Q: The target is a HIRAN domain-containing protein from Sporomusaceae: MLKSIAMTLSNSLVKHGLPRPQALKRAWAMAKQGQFNAKAVGVTFGLRQTALMRLKKYSKEVITILLVHEPNQYDKNAVAVKVSVNRGRAFTIGYLPKLTASLWGRLVDKQKAAAKIVKITGGNGKNLGINFKLQLVA

The starting nanobody, numbered sequentially along its chain, is: EVQLVESGGGLVQAGGSLGLSCSASGLTSRIFEMGWYRQAPGKQREFVARIFTFGDANYADTVKGRFTISRDNAKNTVYLQMNSLKPEDTAVYYCSSLTVSGKYYWGQGTLVTVSS

The two are predicted to dock like this:
């Protein structure tokens, strides 16, 4: 369970410049923690603010977050954050932050990470956002 | 092929209780969560309850305190215990699962009728 996640995280940390022993120690600590707070970025692009405004009207319990590894020419680790209401058609609401995606992208690709919504943030003159927990799944 | 099979639906008097179950088979990815949705005649399908593989559960406000969702991860099975049933709980109840790969699946539904 945790070994596969820890090895994947360790390899990602080595790619970020940590020596193998430190990467392994940190990777095991992360694997044991299991849950991490996150926010989507890129939430102001296109129709995403309109989509967040509509999402804010729903109870969080009907909102599903899907993580999709979407490498592109700007970020080979990019992870799209998609949302669905009542398991309807998914809509891209943003992306994982670059550093988060660089650590979590391989776990998403290996089907070892998922997300649970926490809340829609913002409003009253501020841009809307979406907070969620990243969940390791072995 | 993935199959979700519901059971336990039927006719029950208001104030009564009913238990639903749903078993998943044919999955190629691990279940992240399973849950129940319902659709009454002339209404849109609505969320009832869900349970994550790690045990956390969520409920619609309309069923909190009356319904309890539980799971058997080894059997890929989810249960819905419905107590203190009301006529407005009458609906087709659909099981749904979300896998870690981000795919969701639906059962064919089981009818629950709550008579006055």
């Amino acid at each position: 369970m945790l070994k596969s996640i820890a090895m994947t995280l360790s390899n990602s940390l080595v790619k970020h410049g940590l020596p193998r022993p430190q990467a392994l120690k940190r990777a095991w600590a992360m694997a044991k923690q299991g849950q991490f707070n996150a926010k989507a970025v890129g939430v102001t692009f296109g129709l995403r603010q309109t989509a967040l405004m509509r999402l804010k009207k729903y109870s969080k319990e009907v909102i599903t977050i899907l993580l999709v590894h979407e490498p592109n020419q700007y970020d080979k680790n990019a992870v799209a954050v998609k949302v669905s209401v009542n398991r309807g058609r998914a809509f891209t609401i943003g992306y994982l932050p670059k550093l988060t995606a660089s650590l979590w992208g391989r776990l998403v690709d290996k089907q070892k990470a998922a997300a649970k919504i926490v809340k829609i943030t913002g409003g009253n003159g501020k841009n809307l956002g979406i907070n969620f927990k990243l969940q390791l799944v072995a | 092929e993935v199959q979700l099979v519901e059971s336990g639906g039927g006719l029950v008097q208001a104030g009564g209780s009913l238990g639903l179950s749903c078993s998943a088979s044919g999955l190629t990815s691990r279940i992240f969560e399973m849950g129940w949705y319902r659709q009454a005649p002339g209404k849109q399908r609505e969320f009832v309850a869900r349970i994550f593989t790690f045990g956390d559960a969520n409920y619609a406000d309309t069923v909190k305190g009356r319904f309890t969702i539980s799971r058997d991860n080894a059997k890929n099975t989810v249960y819905l215990q419905m107590n203190s049933l009301k006529p407005e709980d009458t609906a087709v109840y659909y099981c749904s699962s979300l896998t870690v790969s981000g795919k969701y699946y639906w059962g064919q539904g089981t009818l629950v009728t709550v008579s006055s």

A: All structures and outcomes here come from comparing computer predictions, not from measurements.

Q: The first round changes the nanobody with Ser29Tyr in CDR1 and Gly102Val in CDR3. What happens?

A: Predicted binding is weaker. Ser29 hydrogen-bonds to the target's Gln111, and Gly102 grazes its Leu66. The variant has no reliable pose, so its contacts are unknown. Either larger side chain could be responsible, and the starting design remains the parent.

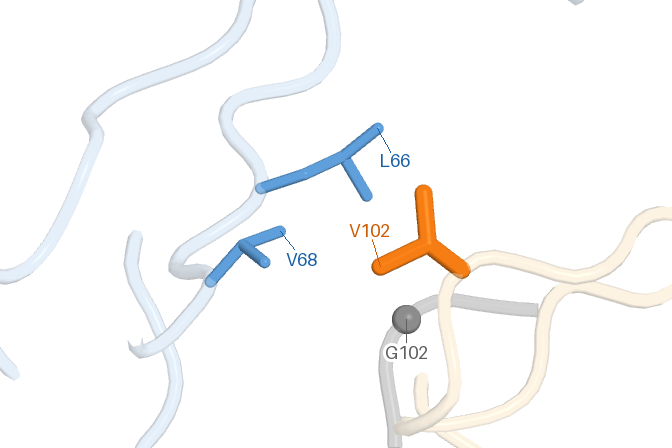
Gly102Val near the target's Leu66 and Val68, with the old residue in gray, the new in orange and target residues in blue. Here and below, any dashes link polar atoms that lie close in one sampled model; the text follows the consensus of the predictions, so the two can differ.

Q: What about Phe52Ile with Asn58Gly, both in CDR2?

A: The pair is computed to be unfavorable and is dropped. In the parent, Phe52 lies against the target's Lys116 and Asn58 against its Glu61. Losing a ring and an amide side chain may strip away that packing, but the variant's placement is too uncertain to tell.

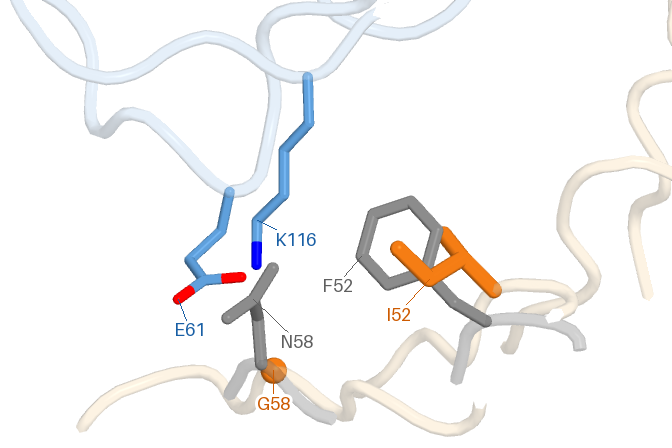
Phe52Ile and Asn58Gly with the target's Glu61 and Lys116.

Q: And Phe32Trp in CDR1 together with Phe52Thr?

A: This is expected to be a weaker binder, so the parent stays. Phe32 covers the target's Ala114, Ala115, Gln135 and Val137. That ring grows while the one beside target Lys116 gives way to a small polar group. With no dependable pose, their effects cannot be separated.

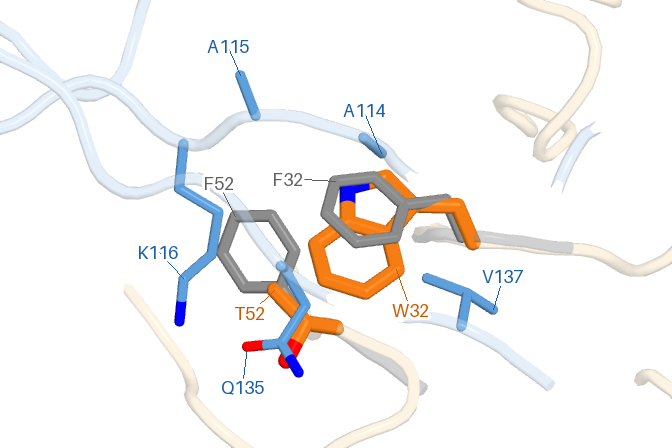
Phe32Trp and Phe52Thr overlaid on the parent's pose, with target residues Ala114, Ala115, Lys116, Gln135 and Val137.

Q: How does Phe52Tyr fare alone?

A: Predicted affinity decreases, and the change is discarded. It only adds a hydroxyl to the ring that meets the target's Lys116, suggesting a particular preference for phenylalanine. No trustworthy pose emerges to show why.

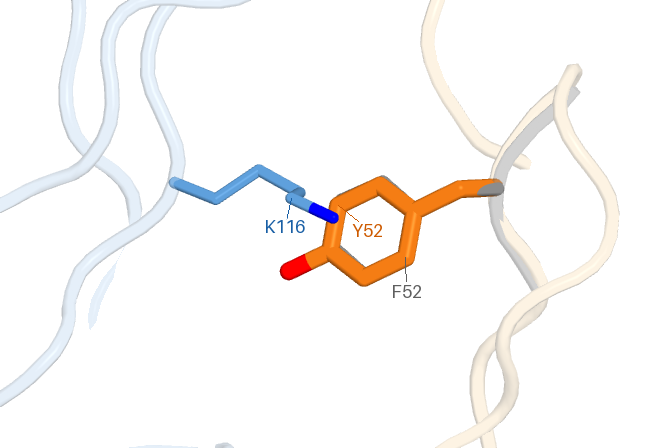
Phe52Tyr overlaid on the parent's pose beside the target's Lys116.

Q: What do Leu98Tyr and Ser101Tyr do in CDR3?

A: They are predicted to be damaging and are not kept. Leu98 makes a hydrophobic contact with the target's Leu66, and Ser101 rests against its Gln111. Two bulky rings may crowd the loop, though the variant cannot be placed well enough to check.

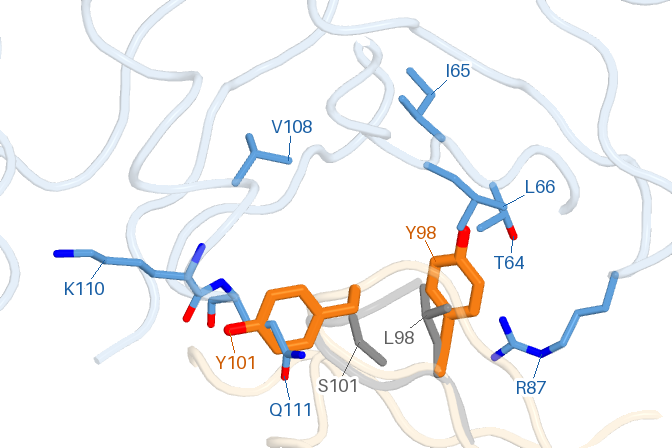
Leu98Tyr and Ser101Tyr overlaid on the parent's pose, with target residues including Leu66, Arg87 and Gln111.

Q: What comes of Phe32Tyr?

A: It is predicted to be tolerated, with no clear gain, so the parent stands. Tyrosine still contacts the target's Ala114, but trades packing on Ala115, Gln135 and Val137 for a hydrogen bond to the Ala115 backbone. The nanobody's Arg50 gains bonds to the target backbone and Thr53 reaches target Val137, while Ser101 leaves target Gln111. Gains and losses seem to cancel.

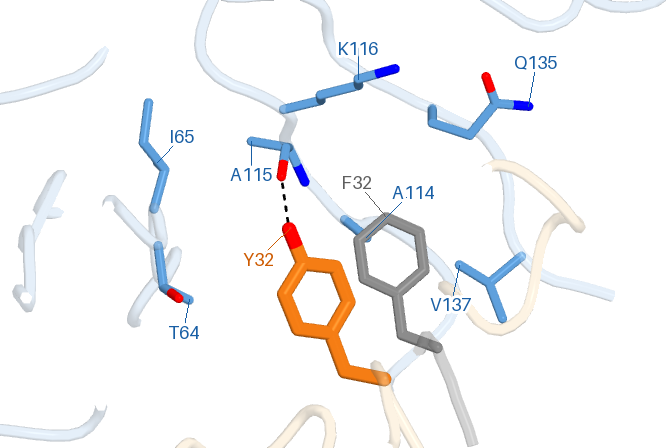
Phe32Tyr among target residues including Ala114, Ala115, Gln135 and Val137.

Q: And Tyr104Phe in CDR3?

A: Predicted binding is much stronger, and this variant becomes the parent. Tyrosine packs against the target's Leu66 and Arg87 and hydrogen-bonds to its Ser84. Phenylalanine gives up that bond but packs against all three, plus Thr64. The nanobody's Arg30 loses some contact with target Ala138. Burying a hydroxyl costs it its bonds to water, so a plain ring may settle here better, even without the hydrogen bond.

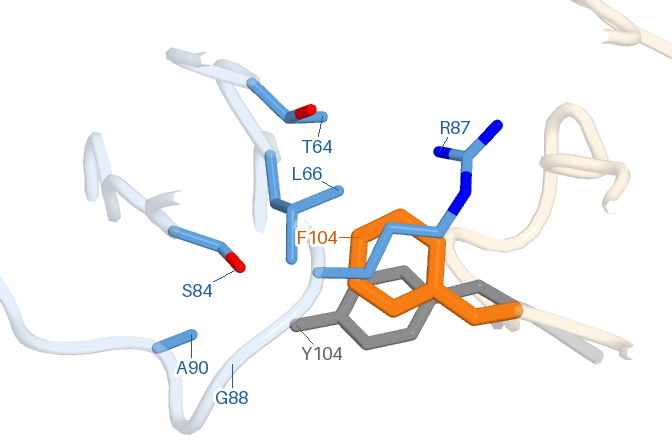
Tyr104Phe with target residues including Thr64, Leu66, Ser84 and Arg87.

Q: What does Phe52Tyr do in this new parent?

A: It is computed to be strongly unfavorable and is rejected. Either ring packs on the target's Lys116, and the nanobody's Phe54 picks up a contact with that lysine as Phe32 loses one. The hydroxyl finds no hydrogen bond to the target, but these small shifts hardly explain so large a drop.

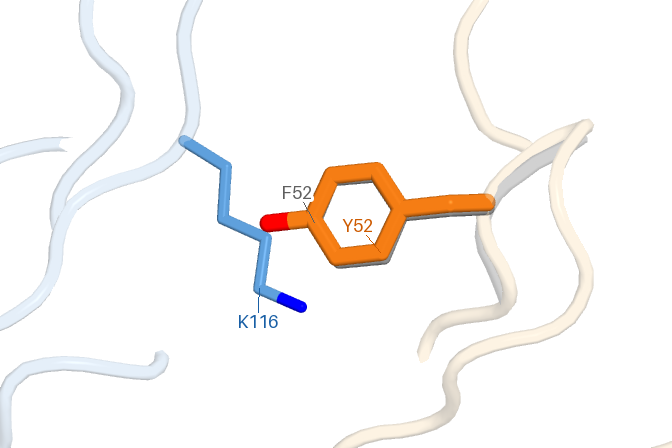
Phe52Tyr against the target's Lys116.

Q: How about Ser29Thr with Phe32Ile?

A: Predicted affinity is about the same, and the parent is retained. Threonine preserves the hydrogen bond to the target's Gln111. Isoleucine touches only target Ala114, whereas this parent's Phe32 also reaches Ala115, Lys116, Gln135 and Val137. The nanobody's Arg30 and Ser101 lose contacts with Gln111 too. The contacts do not reveal why these losses cost so little.

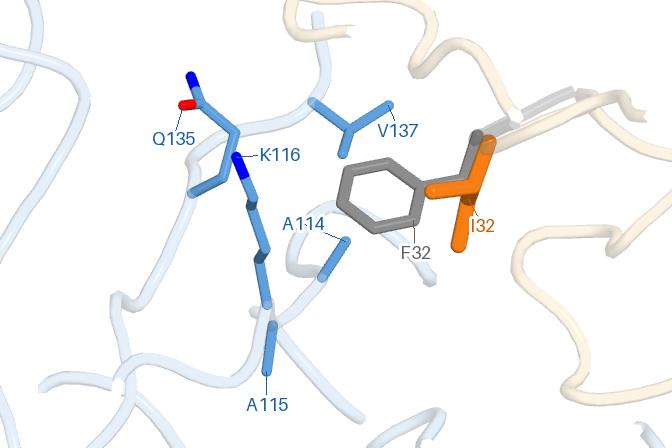
Phe32Ile with the target's Ala114, Ala115, Lys116, Gln135 and Val137.

Q: And Ser29Gln by itself?

A: That is expected to be a far weaker binder and is set aside. Glutamine only brushes the target's Gln111, losing serine's hydrogen bond, and the nanobody's Arg30 loses its bond to the Gln111 backbone. Contact with target Lys116 also shifts from Phe32 to Phe54. A short hydroxyl side chain appears to have the appropriate reach here.

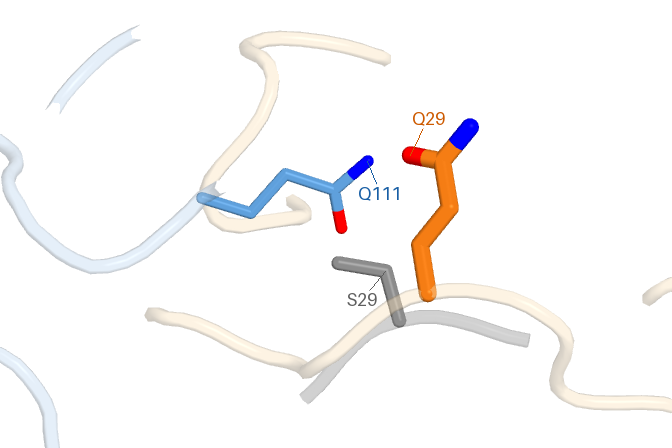
Ser29Gln beside the target's Gln111.

Q: What is the effect of Arg50Ile in CDR2?

A: Predicted affinity decreases sharply, so arginine stays. It packs against the target's Glu61 and hydrogen-bonds to that residue's backbone. Isoleucine does neither and merely skims target Arg87. Arginine's length and hydrogen-bond donors probably matter, and its positive charge may suit the nearby glutamate.

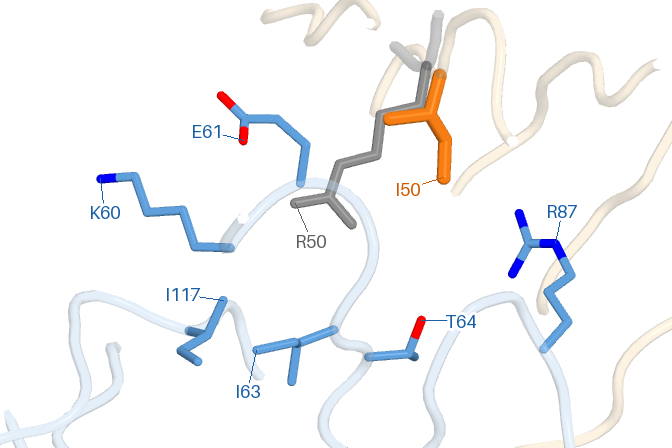
Arg50Ile with target residues including Lys60, Glu61, Ile63 and Arg87.

Q: What about Tyr59Asn, also in CDR2?

A: The change is computed to be neutral and is not adopted. Tyrosine is only marginally in contact with the target's Glu61, and asparagine makes no lasting target contact. There seems to be little to lose at this edge.

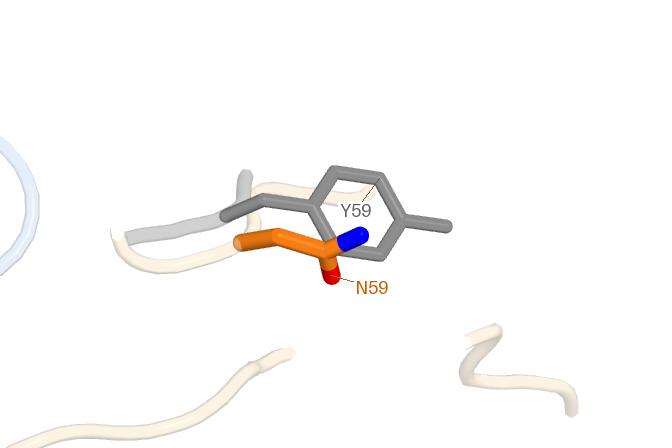
Tyr59Asn, with no target residue near enough to be drawn.

Q: And Phe32Ile combined with Tyr59Gln?

A: Predicted binding is essentially unchanged, as is the parent. Isoleucine keeps only the target's Ala114 and Val137 from the ring's contacts, and Gln59 has no steady hold on the target. The nanobody's Ser101 leaves target Gln111, but new packing of Arg30 on target Ala138 and Asp56 on target Lys116 may compensate.

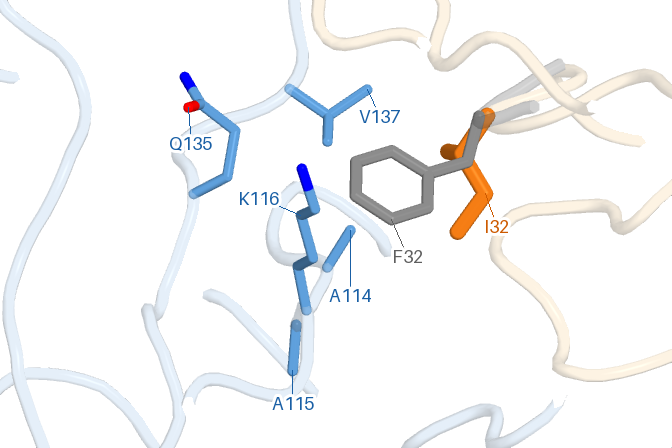
Phe32Ile with target residues including Ala114, Gln135 and Val137.

Q: How does Ser101Gln turn out?

A: It is predicted to be damaging, and serine is kept. Both side chains rest against the target's Gln111, so the contacts leave the decline unexplained.

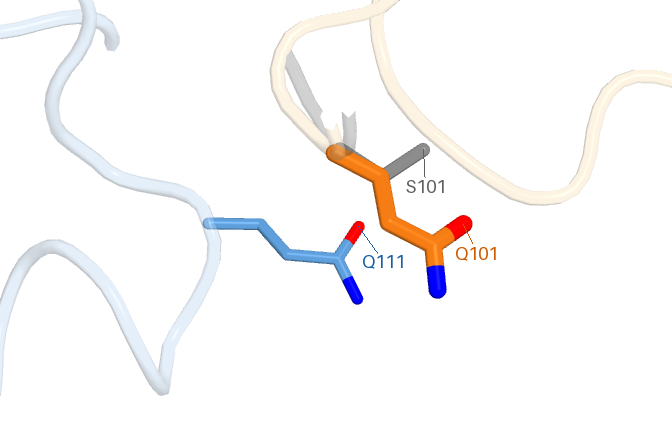
Ser101Gln next to the target's Gln111.

Q: What follows from Gly102Trp?

A: Predicted binding is much weaker, so the parent stays. Glycine just approaches the target's Leu66, and the variant has no credible pose. As with the earlier valine, a side chain here may lack room or hinder a backbone shape that glycine allows.

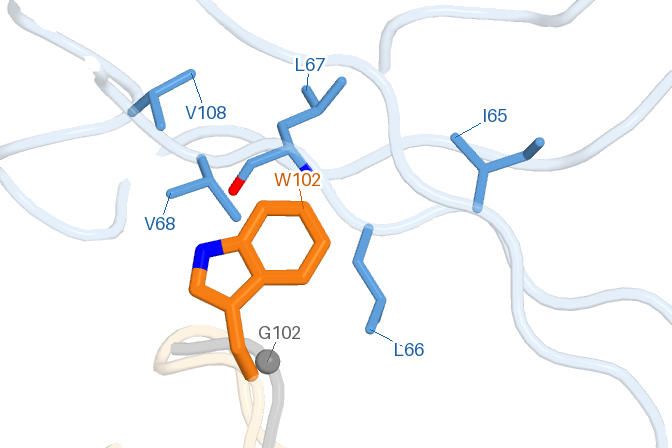
Gly102Trp overlaid on the parent's pose, with target residues including Leu66, Val68 and Val108.

Q: And Phe32Trp with Phe54Ile in CDR2?

A: The pair is predicted to be advantageous and is carried forward. Tryptophan keeps the packing on the target's Ala114, Ala115, Gln135 and Val137, loses Lys116, and hydrogen-bonds to the Ala115 backbone, presumably through its ring NH. Ile54 touches target Gln135, as Phe54 does. The nanobody's Arg30 gains packing on target Ala138, and Arg50 a bond to the target's Lys60 backbone. Combining broad packing with a hydrogen bond may help, but neither change is tested alone, and the earlier tryptophan variant, with Phe52Thr, has weaker predicted binding than its parent.

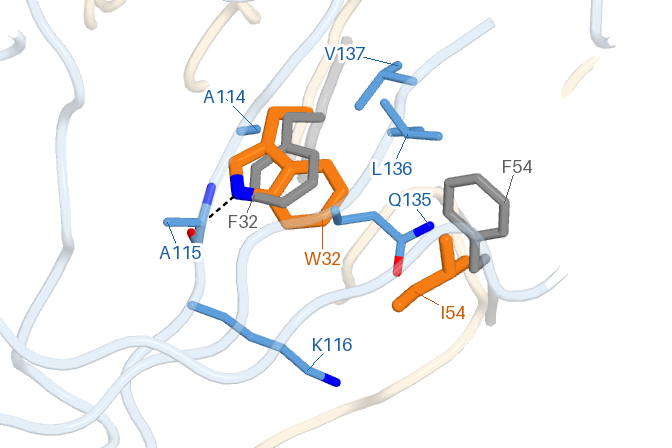
Phe32Trp and Phe54Ile with target residues including Ala114, Ala115, Gln135 and Val137.

Q: Which design is best overall?

A: The one carrying Phe32Trp, Phe54Ile and Tyr104Phe. Its interface is confidently modelled, and its predicted binding is far stronger than the starting design's.

Its sequence is: EVQLVESGGGLVQAGGSLGLSCSASGLTSRIWEMGWYRQAPGKQREFVARIFTIGDANYADTVKGRFTISRDNAKNTVYLQMNSLKPEDTAVYYCSSLTVSGKFYWGQGTLVTVSS

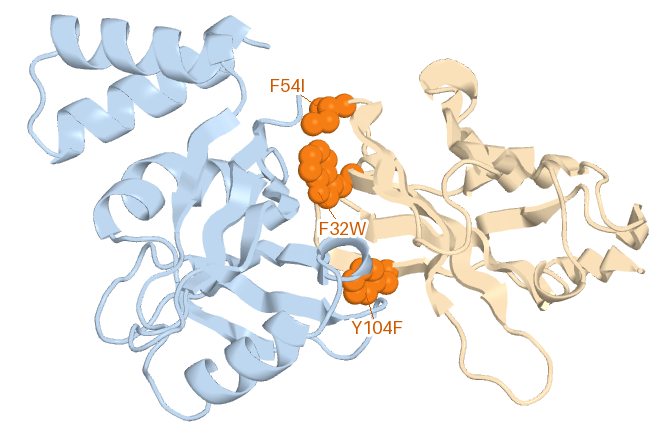
The final complex, with the target in pale blue, the nanobody in pale orange and side chains that differ from the start as orange spheres.

Q: What does this target want from a binder?

A: The predictions favor phenylalanine over tyrosine at nanobody position 104, against the target's Thr64, Leu66, Ser84 and Arg87, and at 52, against its Lys116. They favor arginine at 50, bonding to the backbone of target Lys60, Glu61 and Ile63, and a short hydroxyl side chain at 29 for target Gln111. Position 32 accepts several hydrophobic or aromatic side chains over target Ala114, with tryptophan favored in the company of Ile54. Position 59 seems to matter little.

The modelled interface also includes salt bridges from the nanobody's Glu33 to target Arg87 and from Asp56 to target Lys116, with Tyr37, Ser96 and Trp106 gathered around Arg87, though none of these is varied.

The predictions argue against glutamine at 29, shortening Arg50 to a hydrophobic residue, adding hydroxyls to the rings at 52 and 104, and enlarging Ser101 or Gly102.